Q: The target is a bacterial L-fucose mutarotase, and the binder is a 79-residue minibinder.

Target sequence: MLKTISPLISPELLKVLAEMGHGDEIIFSDAHFPAHSMGPQVIRADGLKVSELLHAIIPLFELDSYAPPLVMMAAVEGDSLDPHVEARYRDALSRQAPCPAITRIDRYAFYARAKKSFAIVVTGECAKYGNILLKKGVTP

Starting binder: GLSYEDRLMAEMADRYLDFMDALEKYGEDSPQAKRARRRFYRAIRKVRRYLRLERALKALGVASTEEGLDAIIEAIMNQ

A model of the two together, with the target as the first chain:
Amino acid sequence: MLKTISPLISPELLKVLAEMGHGDEIIFSDAHFPAHSMGPQVIRADGLKVSELLHAIIPLFELDSYAPPLVMMAAVEGDSLDPHVEARYRDALSRQAPCPAITRIDRYAFYARAKKSFAIVVTGECAKYGNILLKKGVTP
Amino acid sequence: GLSYEDRLMAEMADRYLDFMDALEKYGEDSPQAKRARRRFYRAIRKVRRYLRLERALKALGVASTEEGLDAIIEAIMNQ
């Protein structure tokens, strides 16, 4: 285990984070998201919550500054979002700089985005609407 | 319009949320959650069958366009 890298980051996840280029996207999903049916490689993190992984990876991950770097699913008509879910994710991502705005897209657009992602990390997250996509920027 | 792949993905997306909603409202052991899970898994199997056919037909060089390949797969899957 590297001294400055969180032990929550598996060797498989670390490899993926290092391989991602500018503009590549990664999803951190809830436990039931159909990640294995999307096409991209899947990394399993069944024992962890999304916010724990976001907190762990953000020191190593440059968020994009040209397009919205944080994308989540919008609630469907007649449903509402639990604000504590977004608050936890934003808090986790605010380690080194203020967290950028989270863009909400409909479920069909989110799935289309997932098909084109570099990887999907499946977590033990149970929250409805708890999937988040990160877009990688340029490392200075 | 939407390709057959896109329609299958949309169906899976809808069944996923139905299942998540049933879990929240009725609990995992409820008849509602069990029914929603079956419908979701059926949608998953269709997407996986599409992907397997797509891979096989690309390897065989069956179609020259993505649209042509999609139409062939839809024809096969709806037999």

What is the site like?

A: It combines target helix residues, including S37, M38, R107, Y108, Y111 and K115, with loop residues such as D30, H32, P34 and K128, and M73 on a strand. The binder lays its first helix across this surface, with its second helix near target P34 and S37. All structures and binding effects described here are predictions, not measurements.

Q: Each mutant is compared with the incumbent, the best design so far. Imagine one that differs from the start only by A10R. How would its affinity compare?

A: Its predicted affinity is higher, and it becomes the incumbent. On the first helix, both alanine and arginine rest against target Y108, while binder L17 shifts from target R107 to V76. The longer side chain plausibly covers more of the tyrosine ring.

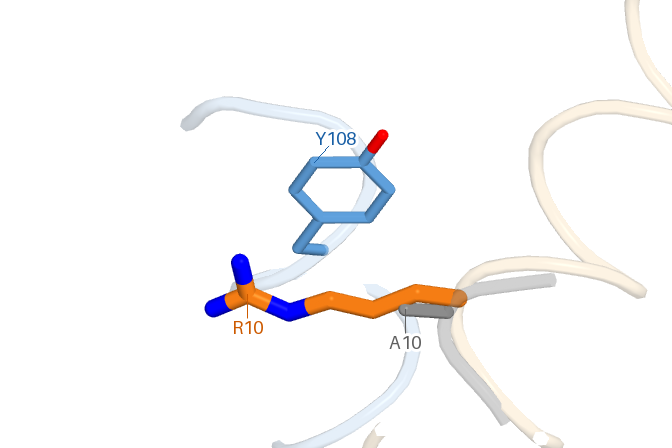
A10R beside target Y108, with the old side chain gray, the new one orange and the target blue. Here and below, any dashes link polar atoms that lie close in one sampled model; the text follows the consensus of the predictions, so the two can differ.

Q: Is it true that M12F would impair recognition of the target?

A: True, predicted recognition is severely impaired. This first-helix methionine lies against target P34, S37 and Y111. Phenylalanine trades S37 for M38, and binder D14, Y16 and L51 each lose some packing, although other contacts form. A rigid ring may fit poorly where a flexible chain can adapt.

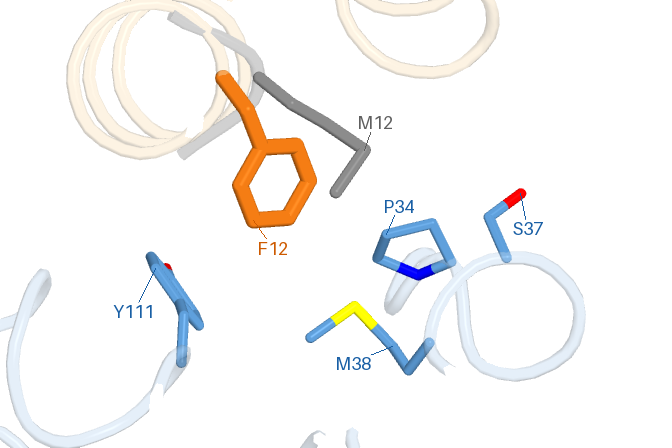
M12F among target P34, S37, M38 and Y111.

Q: Would D14W disrupt binding?

A: Yes, modelled binding is badly disrupted. The aspartate, on the first helix, makes a salt bridge with target R107 and a hydrogen bond to Y108. Tryptophan merely leans on R107, so losing those polar interactions is the likely cost.

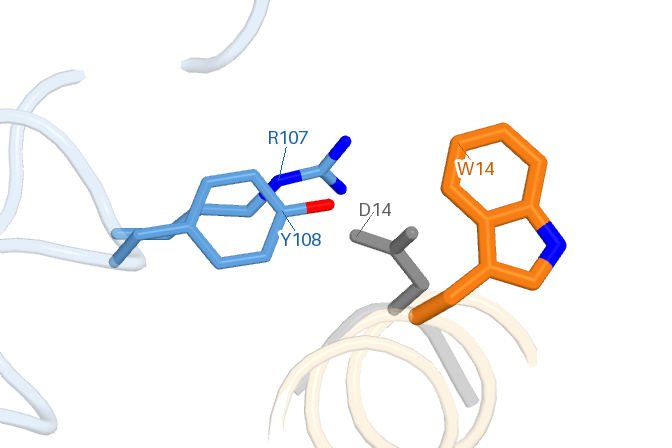
D14W with target R107 and Y108.

Q: Is M20S expected to enhance or reduce affinity?

A: It is expected to reduce it. Methionine reaches from the first helix to target H32 and K128, whereas serine keeps no stable contact. It is probably too short to span the gap.

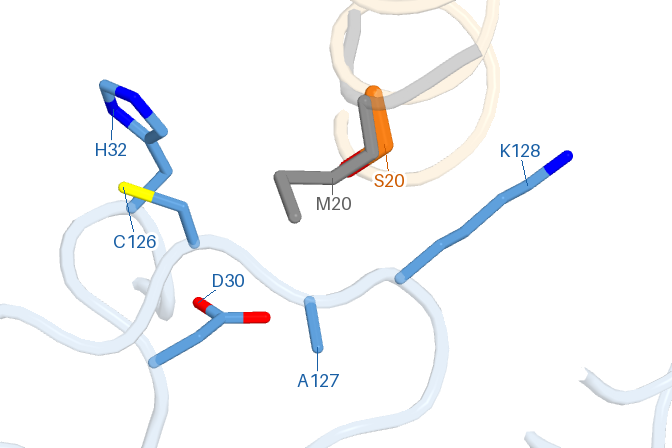
M20S near target D30, H32 and K128.

Q: How does F19W rate: does it help, hurt or make no difference?

A: It hurts predicted binding greatly. Either ring on the first helix meets target H32, and binder Y16 loses its packing against target Y111. These contacts do not readily explain so large a drop.

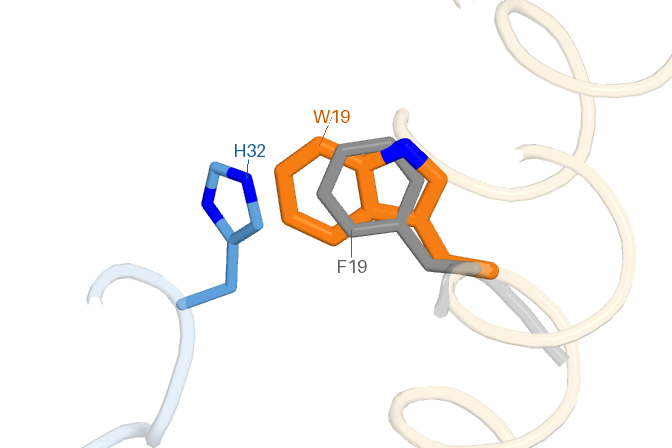
F19W beside target H32.

Q: Which label suits R48K: beneficial, detrimental or neutral?

A: Neutral, by prediction, so the incumbent stays. Arginine on the second helix hydrogen-bonds to target S37, while lysine only grazes H36 and S37. That bond appears to contribute little.

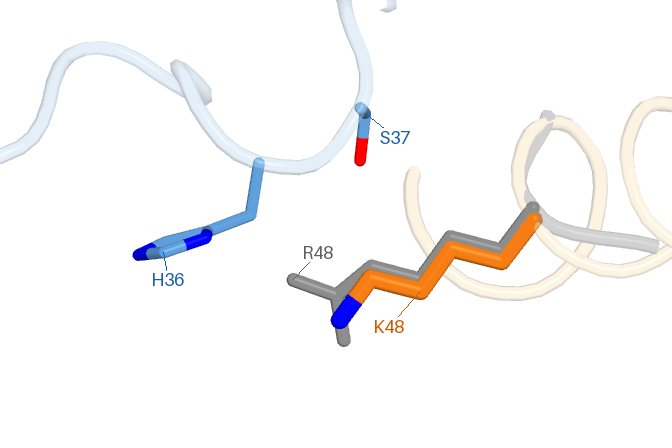
R48K with target H36 and S37.

Q: Suppose a mutant differs from the incumbent only by E5F. How would its affinity compare?

A: Computed affinity is lower. Glutamate, early in the first helix, forms a salt bridge with target K115, which phenylalanine hardly reaches. Binder L51 also slips off target S37. The missing charge pair is the simplest explanation.

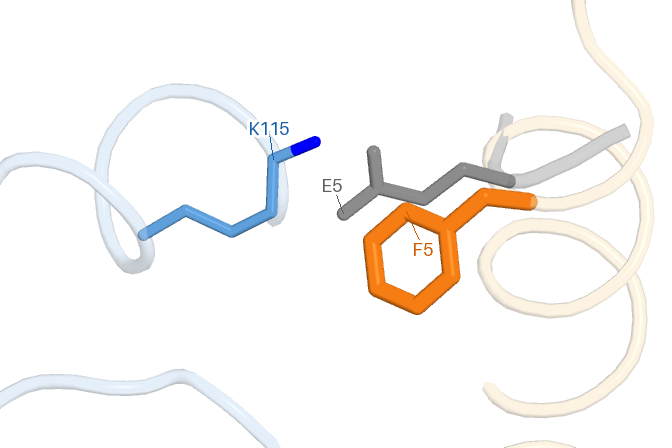
E5F beside target K115.

Q: Y16W would impair recognition: true or false?

A: False, predicted recognition stays steady, and tyrosine is retained. From the first helix it hydrogen-bonds to target D30 and N131 and nestles against D30, H32, F33 and Y111. Tryptophan gives these up for target M73, while binder A13 and L17 gain contact with target R107. The new packing may offset the losses.

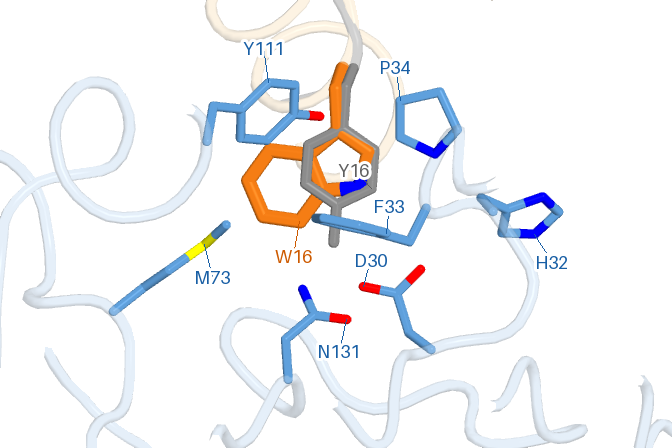
Y16W among target D30, H32, F33, M73, Y111 and N131.

Q: Would R10H disrupt binding?

A: No, modelled binding looks undisturbed, and arginine stays. Histidine also sits against target Y108. Together with A10R, this suggests that the position benefits from more surface than alanine offers, without needing arginine's charge.

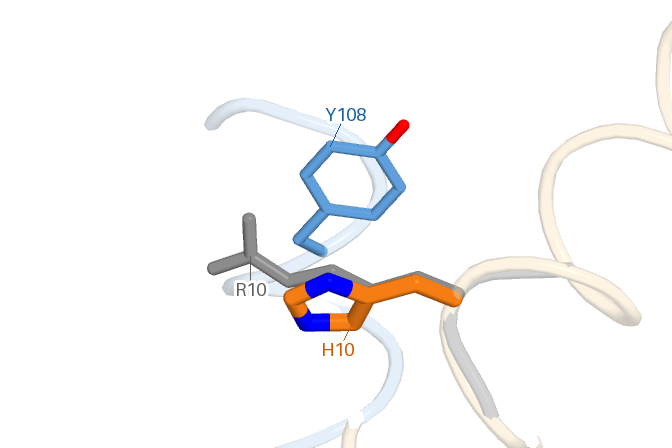
R10H beside target Y108.

Q: Should R48T be affinity-enhancing or affinity-reducing?

A: It is expected to be neither, and is not carried forward. Threonine only brushes target S37, where arginine makes a hydrogen bond. As with lysine, the bond seems dispensable.

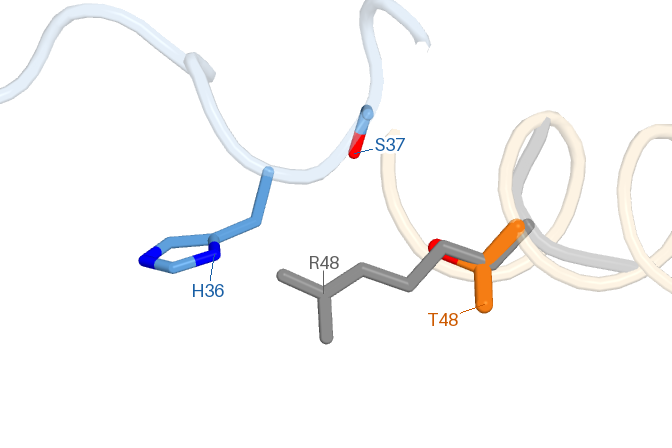
R48T with target H36 and S37.

Q: Does L51Q help, hurt or leave things level?

A: It helps predicted binding, and joins A10R in the incumbent. Leucine on the second helix rests against target S37, whereas glutamine hydrogen-bonds to that residue's backbone. An amide probably suits this polar spot better than a hydrocarbon does. The gain comes even though binder Y16 loses contact with target Y111.

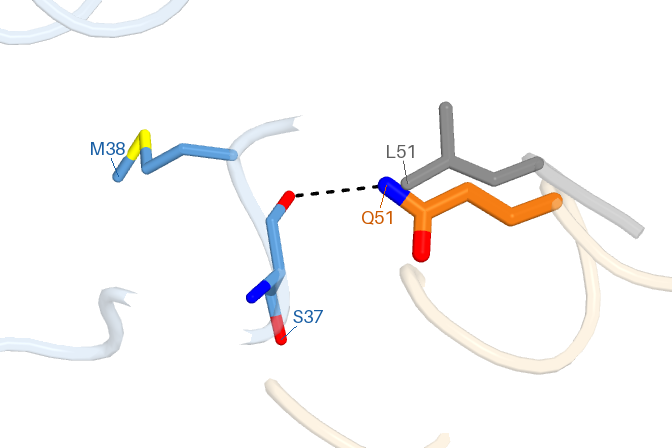
L51Q near target S37 and M38.

Q: Is A13M beneficial, detrimental or neutral?

A: Beneficial in the predictions, so this mutant is the new incumbent. Alanine, midway along the first helix, touches target Y108 and Y111, and methionine keeps only Y111. Around it, binder D6 gains a hydrogen bond to target Y111, binder R10 reaches the same ring, and binder M20 meets target D30. Binder M12, Y16 and I44 each lose some packing. The benefit may come from the helix settling differently as well as from the longer nonpolar chain.

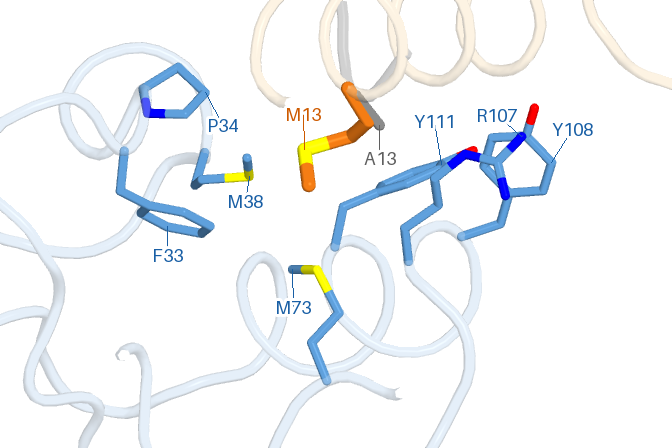
A13M among target F33, P34, M38, M73, R107, Y108 and Y111.

Q: Picture the incumbent with only V47T changed. Where would its affinity stand?

A: Far lower by prediction, though the mutant cannot be placed reliably on the target. Valine on the second helix scarcely touches target S37, so its contacts do not explain the drop. A polar hydroxyl might disturb the binder's own packing, but that is conjecture.

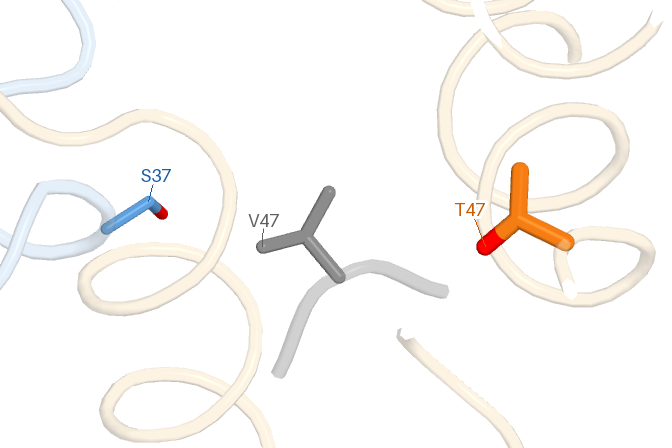
V47T laid onto the earlier design's pose, near target S37.

Q: Is it fair to say that L17I would impair recognition?

A: No, computed recognition holds steady, and leucine stays. It reaches from the first helix to target M73, R107 and Y129, while isoleucine meets V76 and Y129. This patch seems to accept either branched, nonpolar shape.

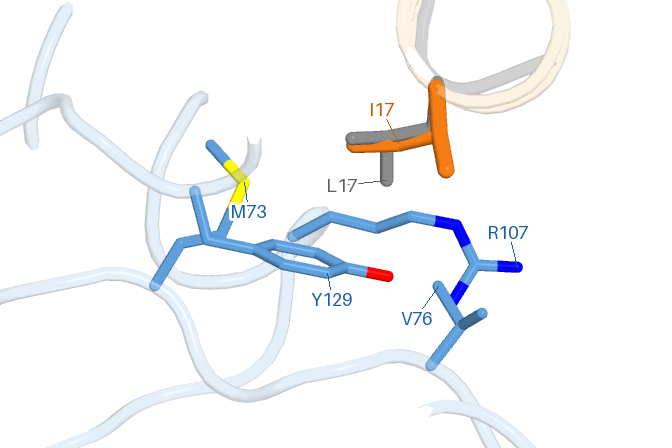
L17I among target M73, V76, R107 and Y129.

Q: Would M13H disrupt binding?

A: Yes, binding is predicted to weaken. Histidine keeps target Y111 and adds M73 and R107, but binder D6 loses its hydrogen bond to target Y111, and binder L17 leaves target Y129. A polar ring probably suits this largely nonpolar space less well than methionine, despite touching more neighbours.

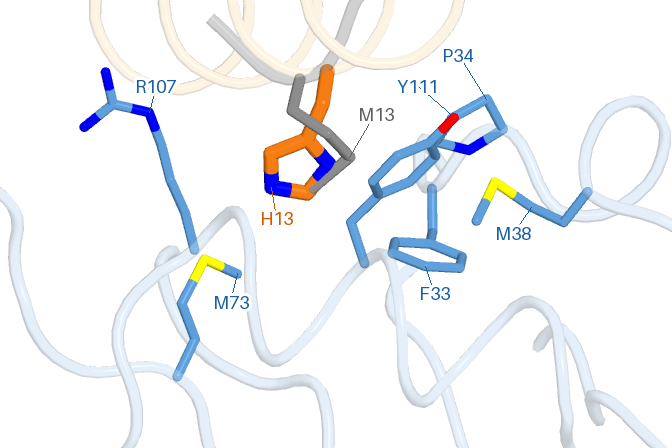
M13H with target M73, R107 and Y111.

Q: Is D6E expected to raise or lower affinity?

A: It is expected to do neither, so aspartate remains. On the first helix, aspartate hydrogen-bonds with target Y111, while the longer glutamate only skims it. That bonding therefore seems unlikely to account by itself for the results at binder position 13.

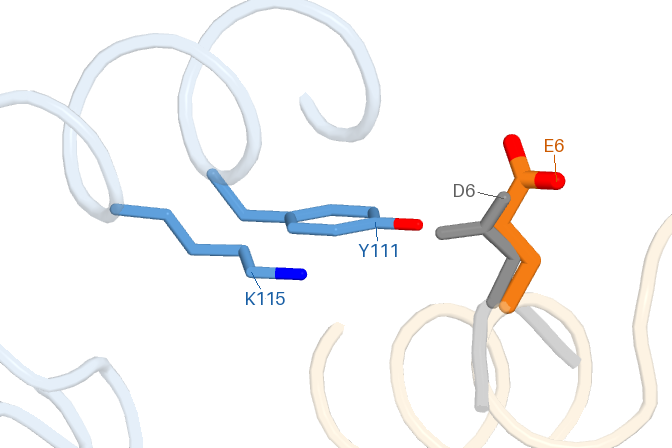
D6E near target Y111 and K115.

Q: How does M12W rate: helpful, harmful or neutral?

A: Very harmful to predicted binding. Tryptophan keeps methionine's contacts with target P34 and S37 and adds M38 and Y111. However, binder M9 loses target M38 and K115, and binder D6 loses its hydrogen bond to target Y111. As with phenylalanine, a bulky ring here appears to unsettle its neighbours.

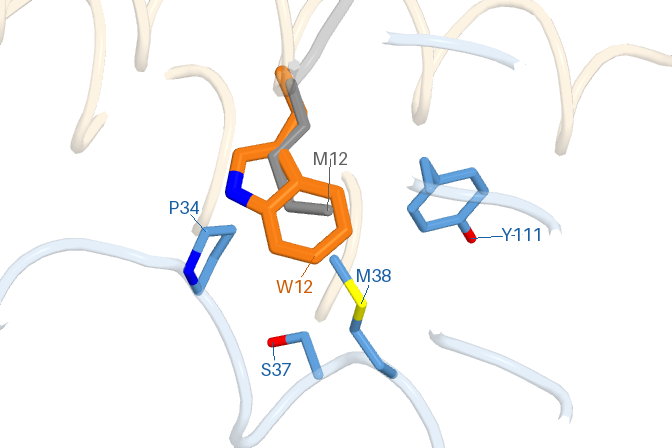
M12W among target P34, S37, M38 and Y111.

Q: Which label fits M9F: beneficial, detrimental or neutral?

A: Neutral, as modelled, and methionine is kept. Both side chains extend from the first helix to target M38, Y111 and K115, and phenylalanine adds S37. There seems to be room for a ring here, but no reward for it.

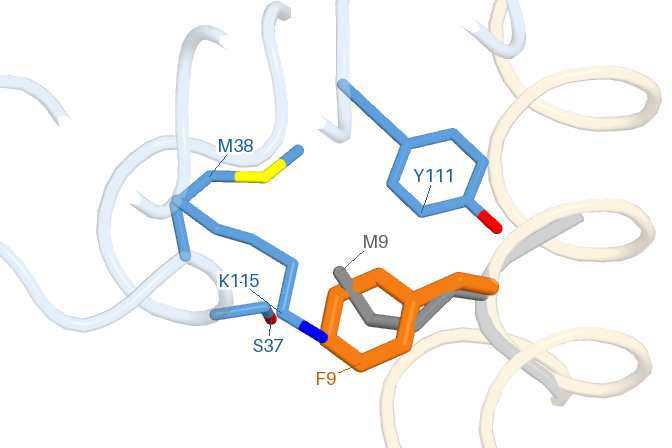
M9F among target S37, M38, Y111 and K115.

Q: Imagine E24F as the only change to the incumbent. How would affinity compare?

A: Predicted affinity is roughly unchanged, and the incumbent stands. Late in the first helix, a salt bridge with target K128 gives way to packing against that lysine. The ring may compensate, or the bridge may matter little because binder D21 also pairs with target K128.

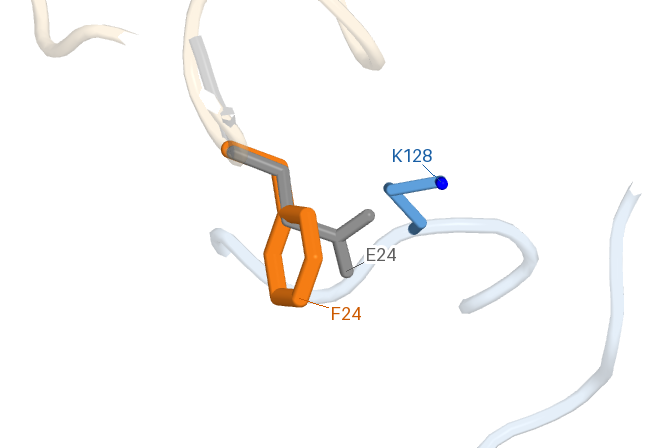
E24F beside target K128.

Q: Which design comes out best overall?

A: The one carrying A10R, A13M and L51Q. Its predicted binding is far better than the start's, and its interface is modelled with confidence.

Final binder: GLSYEDRLMREMMDRYLDFMDALEKYGEDSPQAKRARRRFYRAIRKVRRYQRLERALKALGVASTEEGLDAIIEAIMNQ

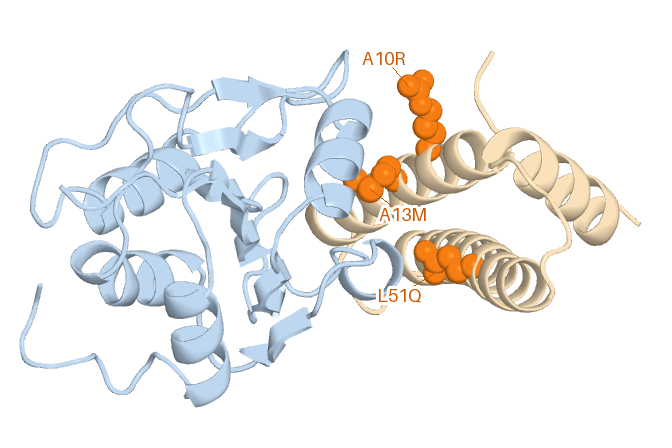
The whole final complex, with the target pale blue, the binder pale orange and the side chains changed by A10R, A13M and L51Q as orange spheres.

Q: What does this target want from a binder?

A: The predictions favor an interface carried mainly by the first helix, with flexible nonpolar side chains at its centre: binder M12 against target P34 and S37, binder M13 against target Y111, and binder M20 against target H32 and K128. They also favor acidic residues at binder positions 5 and 14, paired with target K115 and R107 respectively. Binder position 10 does well with arginine or histidine over target Y108, position 19 with phenylalanine beside target H32, and position 51 with a glutamine that bonds to the backbone of target S37.

The substitutions tried at binder positions 6, 9, 16, 17, 24 and 48 change predicted binding little, so a modelled hydrogen bond or salt bridge is not always essential. The predictions weigh most heavily against large rings at binder position 12, tryptophan at 14 or 19 and, with an uncertain pose, threonine at 47. They also disfavor phenylalanine at 5, histidine at 13 and serine at 20.